# An antibody Fv against a Bacillales MmcQ/YjbR family DNA-binding protein

Target sequence: MEDILKEYCKSLLGATYDFQVDWNADRFHVGGKIFAMLSSNQNSQKYITLKCDPVESEELQEVYKGSIIPGYHMNKTHWITVYYESDLSVEFIQKLIGCSYELIFGKLTKRMQNNIRKMGEL

Starting Fv: VH: EVQLVESGGGLVQPGRSLRLSCTTSGFTFNDYFISWFRQAPGKGLEWVGFIRNKANGGTAEYAAFVKGRFTISRDDSRSIAYLQMTSLKPEDTAVYYCSRIAPGYNRFDYWGQGTLVTVSS VL: DILMTQTPLSLSVTPGQPASISCKSSQSVDPRRLLNLFYWYLQKPGQSPQLLIYEISNRYSGVPERFSGSGSGTDFTLKIRRVEAEDVGVYYCMQLRKLLATFGQGTKVEIK

Structure prediction before any mutation:
């Protein structure tokens, strides 16, 4: 599952990757801002941390107790952590990744948004 | 073949209790939430409540009209969900259905045939 | 709680003619269009409800192409391009925010 999620993150227009050593985390950016981060907790449970609308974040955490929690290393109101080695589907997690990407993309300057869109015209 | 079969319905006096069973087969029960619905004779569908699987906390949620009178539970070893109804009222008269929903597959795709509960003097 | 209001509540259709059912929610059922938590069910006479359309517009497995769903926000529509005798029954819209389902009142579809 981890490789599928990483490849999906890489496939998003203008996505870039780095590795944060102190967090042991694979991080994905658009316009220089993080939209996804993959790592493991101290119990070796693998997770992805994503930006989410505060209302939807609260609803997801309430429905999927134990699989979706407040985001690690990030603002707890706007970020969720998803344990993807669970009964959650790949398709569902990919939708959450897409939403995180769109939220971050939407906060970029209009100039940056236009530059990234031009990458997709090829 | 995916199956859900409701049982335990019958005639019961107001104020009494009744336990319904949702017996399942043909799928991995532990991967699913189980939801209960009801339909009063000649009326529309109404959600009663659901229970999460263990991986998502094993807890239940209920519609407002339940007001603590019903309890949903599950026995993962037997692949059975239960609806314990107490303080039954005539307005609880309905056909009760169970259905399944997998986390992240947000749809009730299979339903049982239902069991009739009649609450009458 | 999210109230679902269907119109019409009853519909009588000549075979082969189109049918359209409207459902309005009291609140947006997908304000960010992430999960599209809106559904259509059919209950044929004497049967359990069956899933027709999930997530606004996706036909469930085995559902004929004559069925289509559309809408956004609070306004949703089910269309049957050419009604057949097997399409009789009661149609329900359903929303599923937080898995706390609420249904419309139902639309009874009959053949003239």

The site on the target is largely helical. Its hydrophobic surface includes Leu60, Val63, Phe92, Leu96 and the loop residue Tyr64, accompanied by acidic side chains such as Glu56, Glu59, Glu62 and Asp87.

All structures and binding effects described here are computed predictions, not measurements. Binder residues are labelled heavy or light, and numbering runs sequentially along each chain. Each design is compared with the baseline, the best design so far.

## Light-chain loops on the helices

The binder with light Leu34Ala/Lys98His is predicted to underperform the baseline by a wide margin. In the starting complex, light Leu34 rests against target Glu56, Lys95, Leu96 and Cys99, while light Lys98 forms a salt bridge with target Glu62. Alanine offers less surface and histidine is mostly neutral, but the variant cannot be placed reliably, so the cause is unresolved.

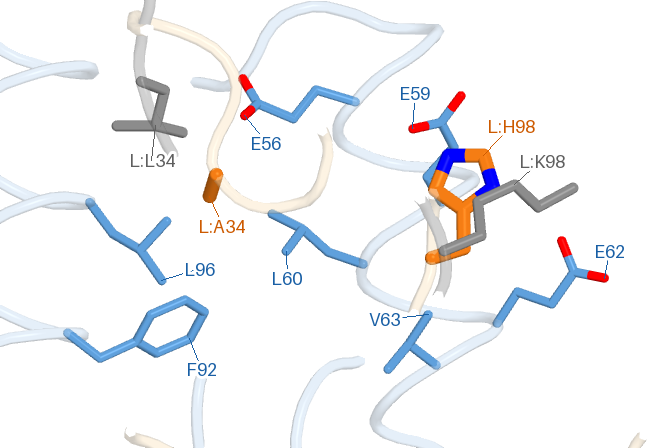
Light Leu34Ala/Lys98His is overlaid on the baseline pose, with old side chains gray, new ones orange, and target residues, including Glu56, Glu62 and Leu96, blue. Here and below, any dashes link polar atoms that lie close in one sampled model; the text follows the consensus of the predictions, so the two can differ.

Light Leu34Phe/Leu99Phe yields a binder expected to grip the target far less firmly. Both leucines touch the helices, light Leu99 at target Val63. The rigid rings may be hard to accommodate, although no dependable pose is available to confirm this.

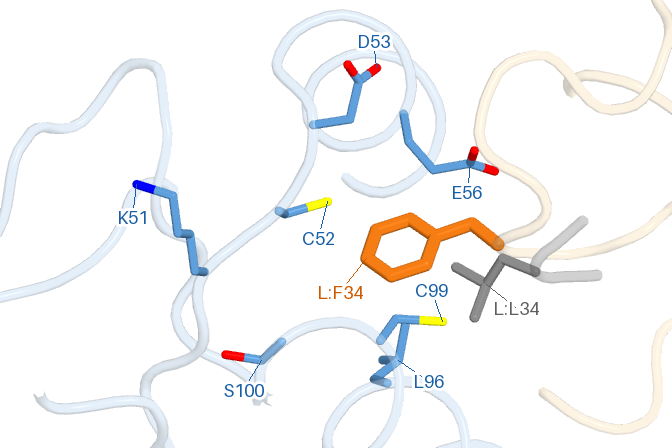
Light Leu34Phe is shown with target Asp53, Glu56, Leu96 and Cys99.

## Around target Tyr64 and Phe92

When heavy Phe33Leu/light Leu35Val is introduced, the modelled complex is weaker. Heavy Phe33 originally lies against target Tyr64, and light Leu35 against target Phe92. Smaller side chains might reach these rings less well, but the new binding geometry is uncertain.

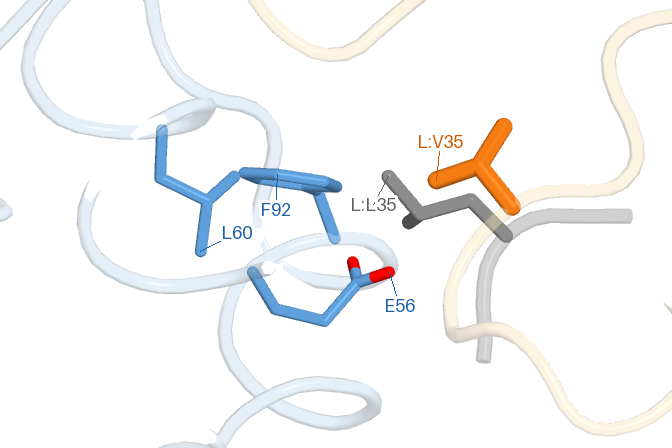
Light Leu35Val is shown with target Glu56, Leu60 and Phe92.

According to the structural model, heavy Arg52Gly/Gly104His greatly decreases binding. Heavy Arg52 hydrogen-bonds to the backbone of target Glu62 and Val63, and the backbone of heavy Gly104 bonds to target Tyr64. One swap deletes a hydrogen-bonding side chain and the other adds bulk at a close approach. Either could matter, and no reliable pose distinguishes them.

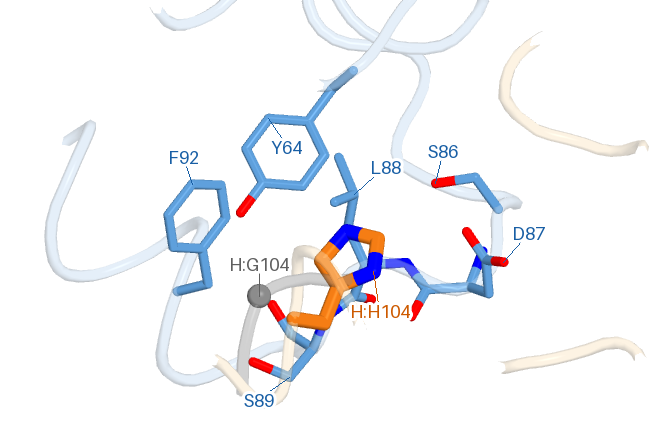
Heavy Gly104His is overlaid on the baseline pose near target Tyr64, Asp87 and Phe92.

Heavy Tyr105Arg/light Leu34Ala is predicted to make the Fv bind better. Heavy Arg105 touches target Ser89, as the tyrosine does. Light Ala34 trades leucine's packing for contact with target Phe92 and a backbone hydrogen bond to Glu56. Light Arg33 also gains a salt bridge to that glutamate, and light Leu35 shifts from target Phe92 to Glu59 and Leu60.

The smaller residue may let the loop settle differently. Since the same alanine fares poorly alongside light Lys98His, the accompanying swap evidently matters. Both swaps enter the baseline.

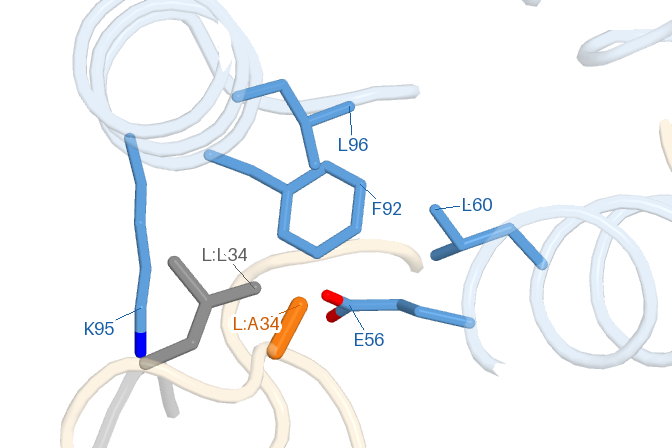
Light Leu34Ala is shown near target Glu56 and Phe92, with the old binder overlaid on the new pose.

## Polar contacts and target Val63

The binder with light Arg33Ala/Leu99Ala falls short of the baseline in predicted binding. Light Ala33 keeps a backbone hydrogen bond to target Lys95 but loses arginine's packing and salt bridge with Glu56. Light Ala99 no longer holds target Val63. Either loss could explain the decline.

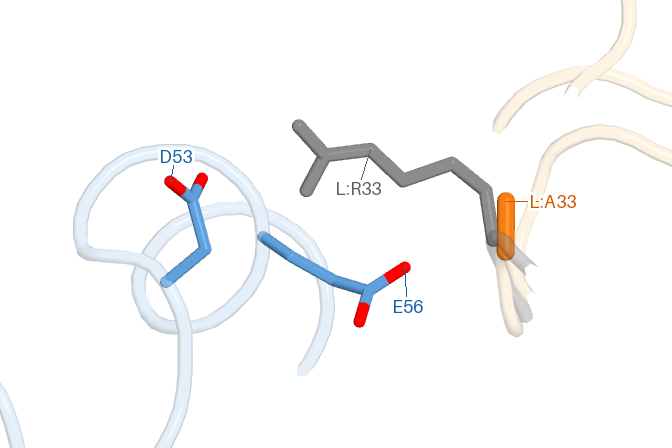
Light Arg33Ala is shown with target Asp53 and Glu56.

Heavy Arg52Lys/light Leu99Ser yields a binder computed to hold the target less firmly. Heavy Lys52 preserves the hydrogen bonds to the target backbone, whereas light Ser99 only grazes target Val63. Heavy Phe33 also loses contact with target Tyr64. Together with the preceding design, this suggests that leucine's hydrophobic reach is useful at light 99, though neither design isolates it.

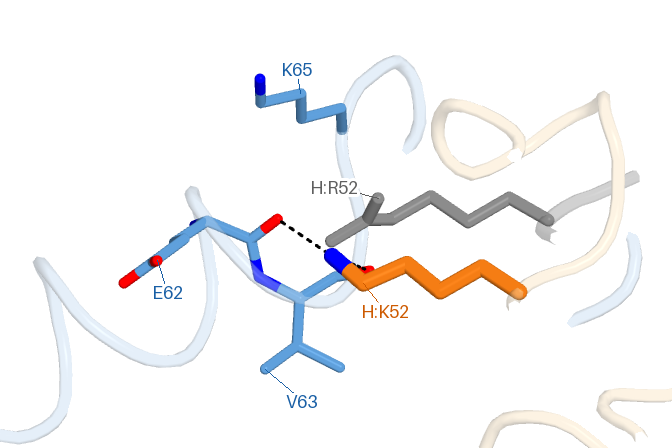
Heavy Arg52Lys is shown with target Glu62, Val63 and Lys65.

When heavy Asn106Asp/light Arg32Lys is introduced, the predicted complex is weaker. Heavy 106 still hydrogen-bonds to target Tyr64, and light 32 makes only marginal contact before and after. The contacts do not explain the result, although an added negative charge may suit this acidic site poorly.

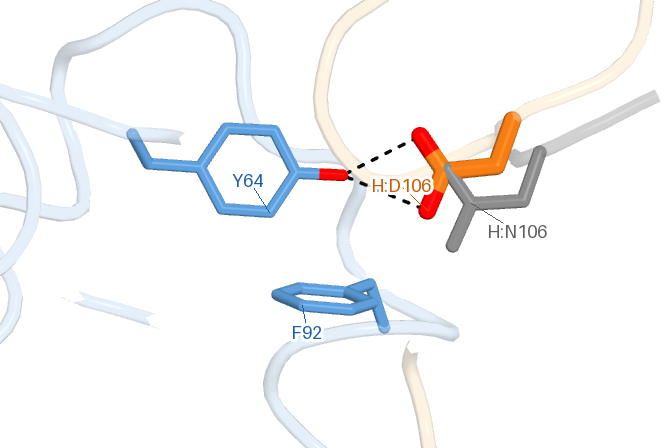
Heavy Asn106Asp is shown with target Tyr64 and Phe92.

## Light CDR1 and heavy CDR2

According to the structural model, heavy Ala55Lys/light Arg32Tyr/light Leu35Phe greatly increases binding. Heavy 55 remains peripheral, but light Tyr32 lies against target Asp53 and Leu103, where arginine made little contact. Light 35 leaves target Glu59, Val63 and Tyr64, keeps Leu60, and gains Phe92, Lys95, Leu96 and a backbone hydrogen bond to Glu56.

Light Ala34 also gains packing against target Leu96 and Cys99. The two rings plausibly help the loop cover the hydrophobic helical surface, though their contributions cannot be separated. All three swaps are carried forward.

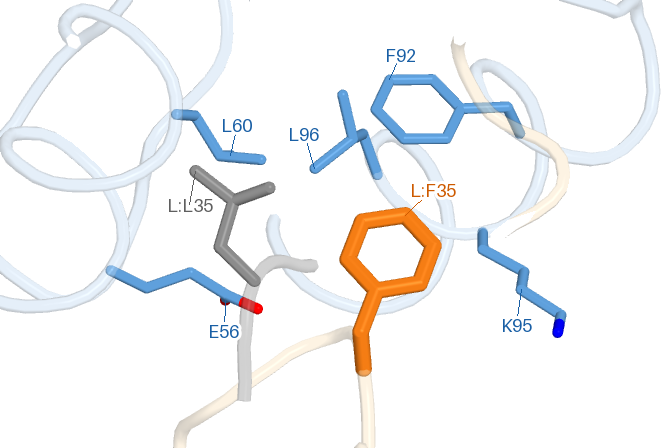
Light Leu35Phe is shown among target Leu60, Phe92, Lys95 and Leu96, with the old binder overlaid on the new pose.

Heavy Asn56Tyr/light Leu100Arg is expected to make the Fv bind better. Heavy 56 exchanges a hydrogen bond to target Asp87 for packing against Tyr64 and Ser67, while heavy Asn106 loses its bond to target Tyr64. Neither residue at light 100 makes lasting contact. The added ring offers the more direct explanation, but an indirect effect of the arginine remains possible. Both swaps join the baseline.

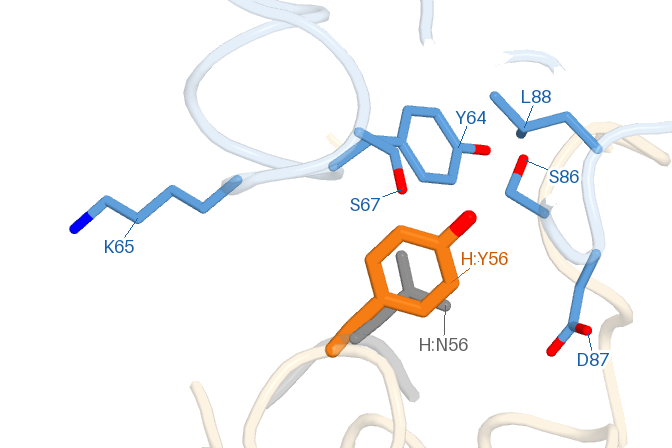
Heavy Asn56Tyr is shown with target Tyr64, Ser67 and Asp87.

The binder with light Asp30Lys/Ala34Gln is predicted to bind far more weakly than the baseline. Light Lys30 removes a like-charge pairing with target Asp53 but finds no steady partner. Light Gln34 reaches target Lys95 and Glu102, giving up alanine's contact with Leu96 and backbone bond to Glu56. Light Tyr32 leaves target Leu103, and light Arg33 loses its baseline salt bridge, now with target Glu59. The loop appears to rearrange unfavorably.

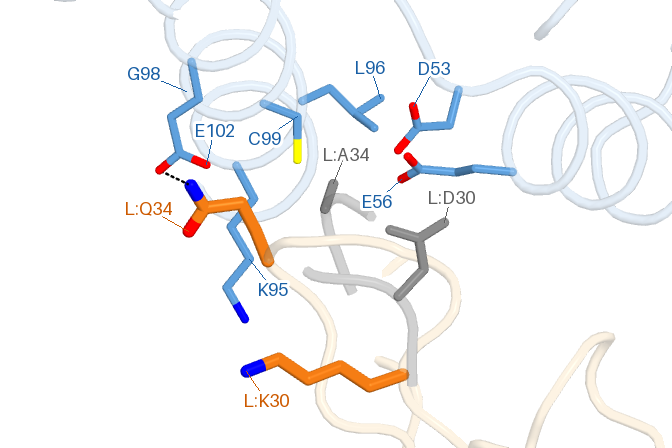
Light Asp30Lys/Ala34Gln is shown with target Asp53, Glu56, Cys99 and Glu102.

## The hydrophobic surface and its charged edges

Heavy Pro103Ala/light Ala34Leu/light Phe35Leu yields a binder with a much looser predicted grip. Heavy 103 keeps target Tyr64 but loses Asp87. With the two light-chain leucines restored, both positions lose target Leu96 and their backbone bonds to Glu56. This is consistent with a small residue and an aromatic neighbor fitting better here, though the proline swap may contribute.

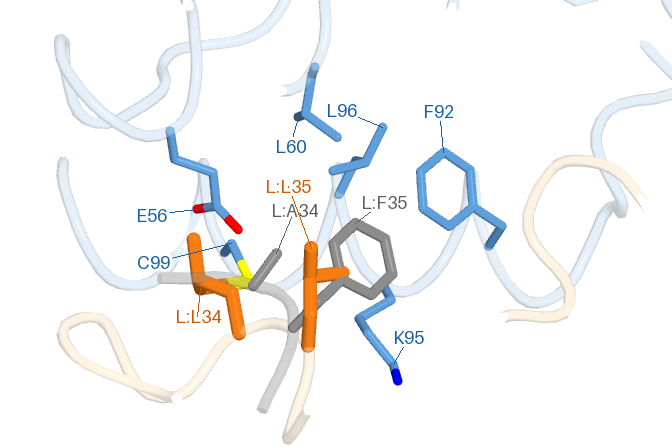
Light Ala34Leu/Phe35Leu is shown with target Glu56, Phe92, Leu96 and Cys99.

When heavy Phe33Tyr/light Phe35His is introduced, the computed complex is far weaker. The Fv adopts a different pose. Heavy 33 leaves target Tyr64 and hydrogen-bonds to Glu58, while light 35 abandons target Phe92, Lys95 and Leu96 for Val63. Both rings become more polar, which probably suits their former packing partners less well.

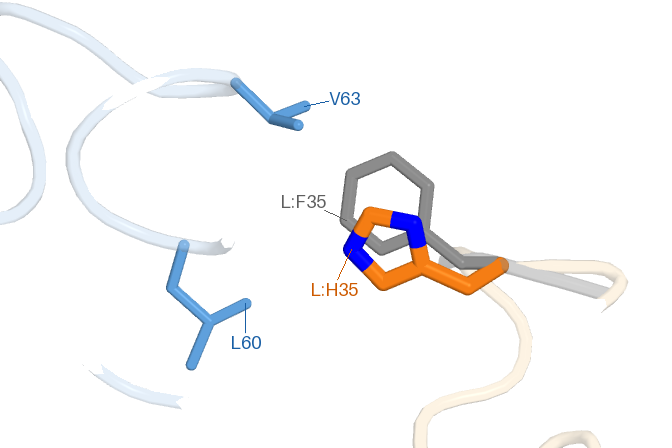
Light Phe35His is shown with target Leu60 and Val63, with the old binder overlaid on the new pose.

According to the structural model, heavy Arg52Asp/light Asp30Thr sharply decreases binding. Heavy Asp52 gains a salt bridge to target Lys65 but cannot replace arginine's hydrogen bonds to the backbone of Glu62 and Val63. Light Thr30 removes the like charge near target Asp53, yet light Tyr32 and Arg33 again lose target Leu103 and Glu59, respectively. Better local charge pairing apparently fails to offset these losses.

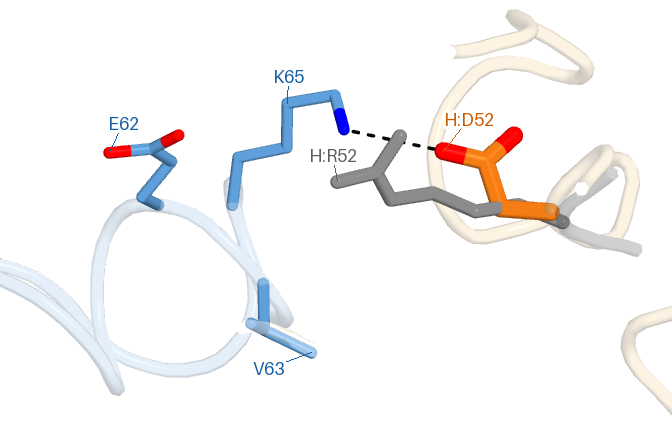
Heavy Arg52Asp is shown with target Glu62, Val63 and Lys65.

Light Phe35Leu/Arg97Tyr is predicted to make the Fv bind worse. Light Leu35 retains target Glu56 and Phe92 but loses Lys95 and Leu96. Light Tyr97 replaces a salt bridge to target Glu59 with packing against Val55 and Glu59. Gains elsewhere, including a salt bridge from heavy Lys55 to target Asp87, seem insufficient to compensate.

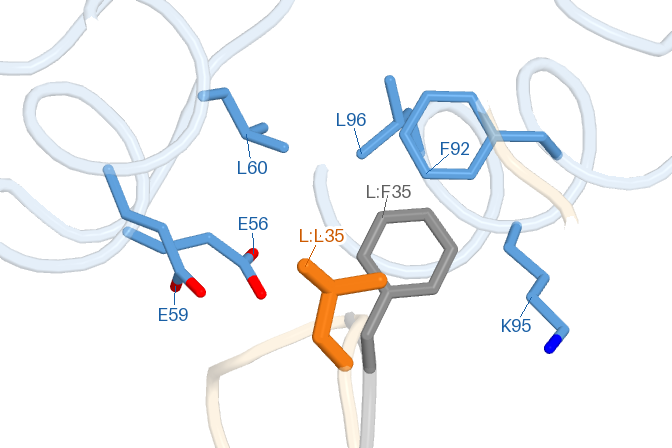
Light Phe35Leu is shown with target Glu56, Phe92, Lys95 and Leu96.

## The whole interface

The best design combines heavy Ala55Lys/Asn56Tyr/Tyr105Arg with light Arg32Tyr/Leu34Ala/Leu35Phe/Leu100Arg. Its interface is modelled with confidence, and it is predicted to bind far better than the starting Fv.

Final sequence: VH: EVQLVESGGGLVQPGRSLRLSCTTSGFTFNDYFISWFRQAPGKGLEWVGFIRNKKYGGTAEYAAFVKGRFTISRDDSRSIAYLQMTSLKPEDTAVYYCSRIAPGRNRFDYWGQGTLVTVSS VL: DILMTQTPLSLSVTPGQPASISCKSSQSVDPYRAFNLFYWYLQKPGQSPQLLIYEISNRYSGVPERFSGSGSGTDFTLKIRRVEAEDVGVYYCMQLRKLRATFGQGTKVEIK

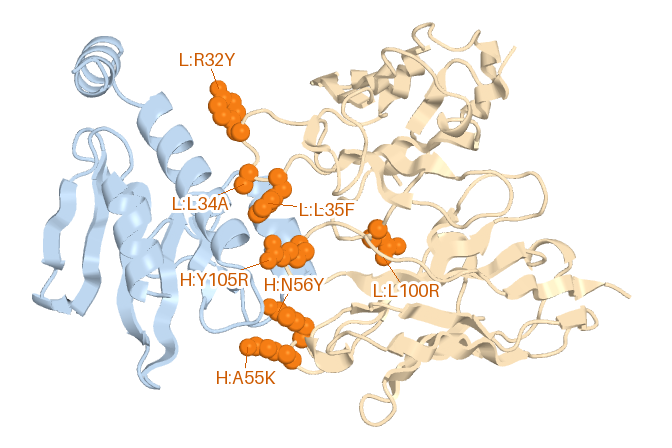
The final complex is shown with the target pale blue, the binder pale orange, and side chains that differ from the start as orange spheres.

The predictions favor a light CDR1 that lies closely along the helices. It carries tyrosine at 32 against target Leu103, a small residue at 34, and a nonpolar ring at 35 against target Phe92, Lys95 and Leu96. The backbones of light 34 and 35 both bond to target Glu56. Heavy Phe33, Tyr56, Pro103 and Gly104 surround target Tyr64, and light Leu99 covers target Val63.

Around this packing, the predictions favor complementary charges. Light Arg33 and Arg97 pair with target Glu59, light Lys98 with target Glu62, heavy Arg105 with target Glu91, and light Glu55 with target Lys95. Heavy Arg52 supplies a long hydrogen-bond donor for the target backbone.

They disfavor more polar rings at heavy 33 and light 35, short side chains at heavy 52 and light 99, and renewed bulk at light 34. Because every design combines swaps, these preferences are best read as properties of the combinations tested.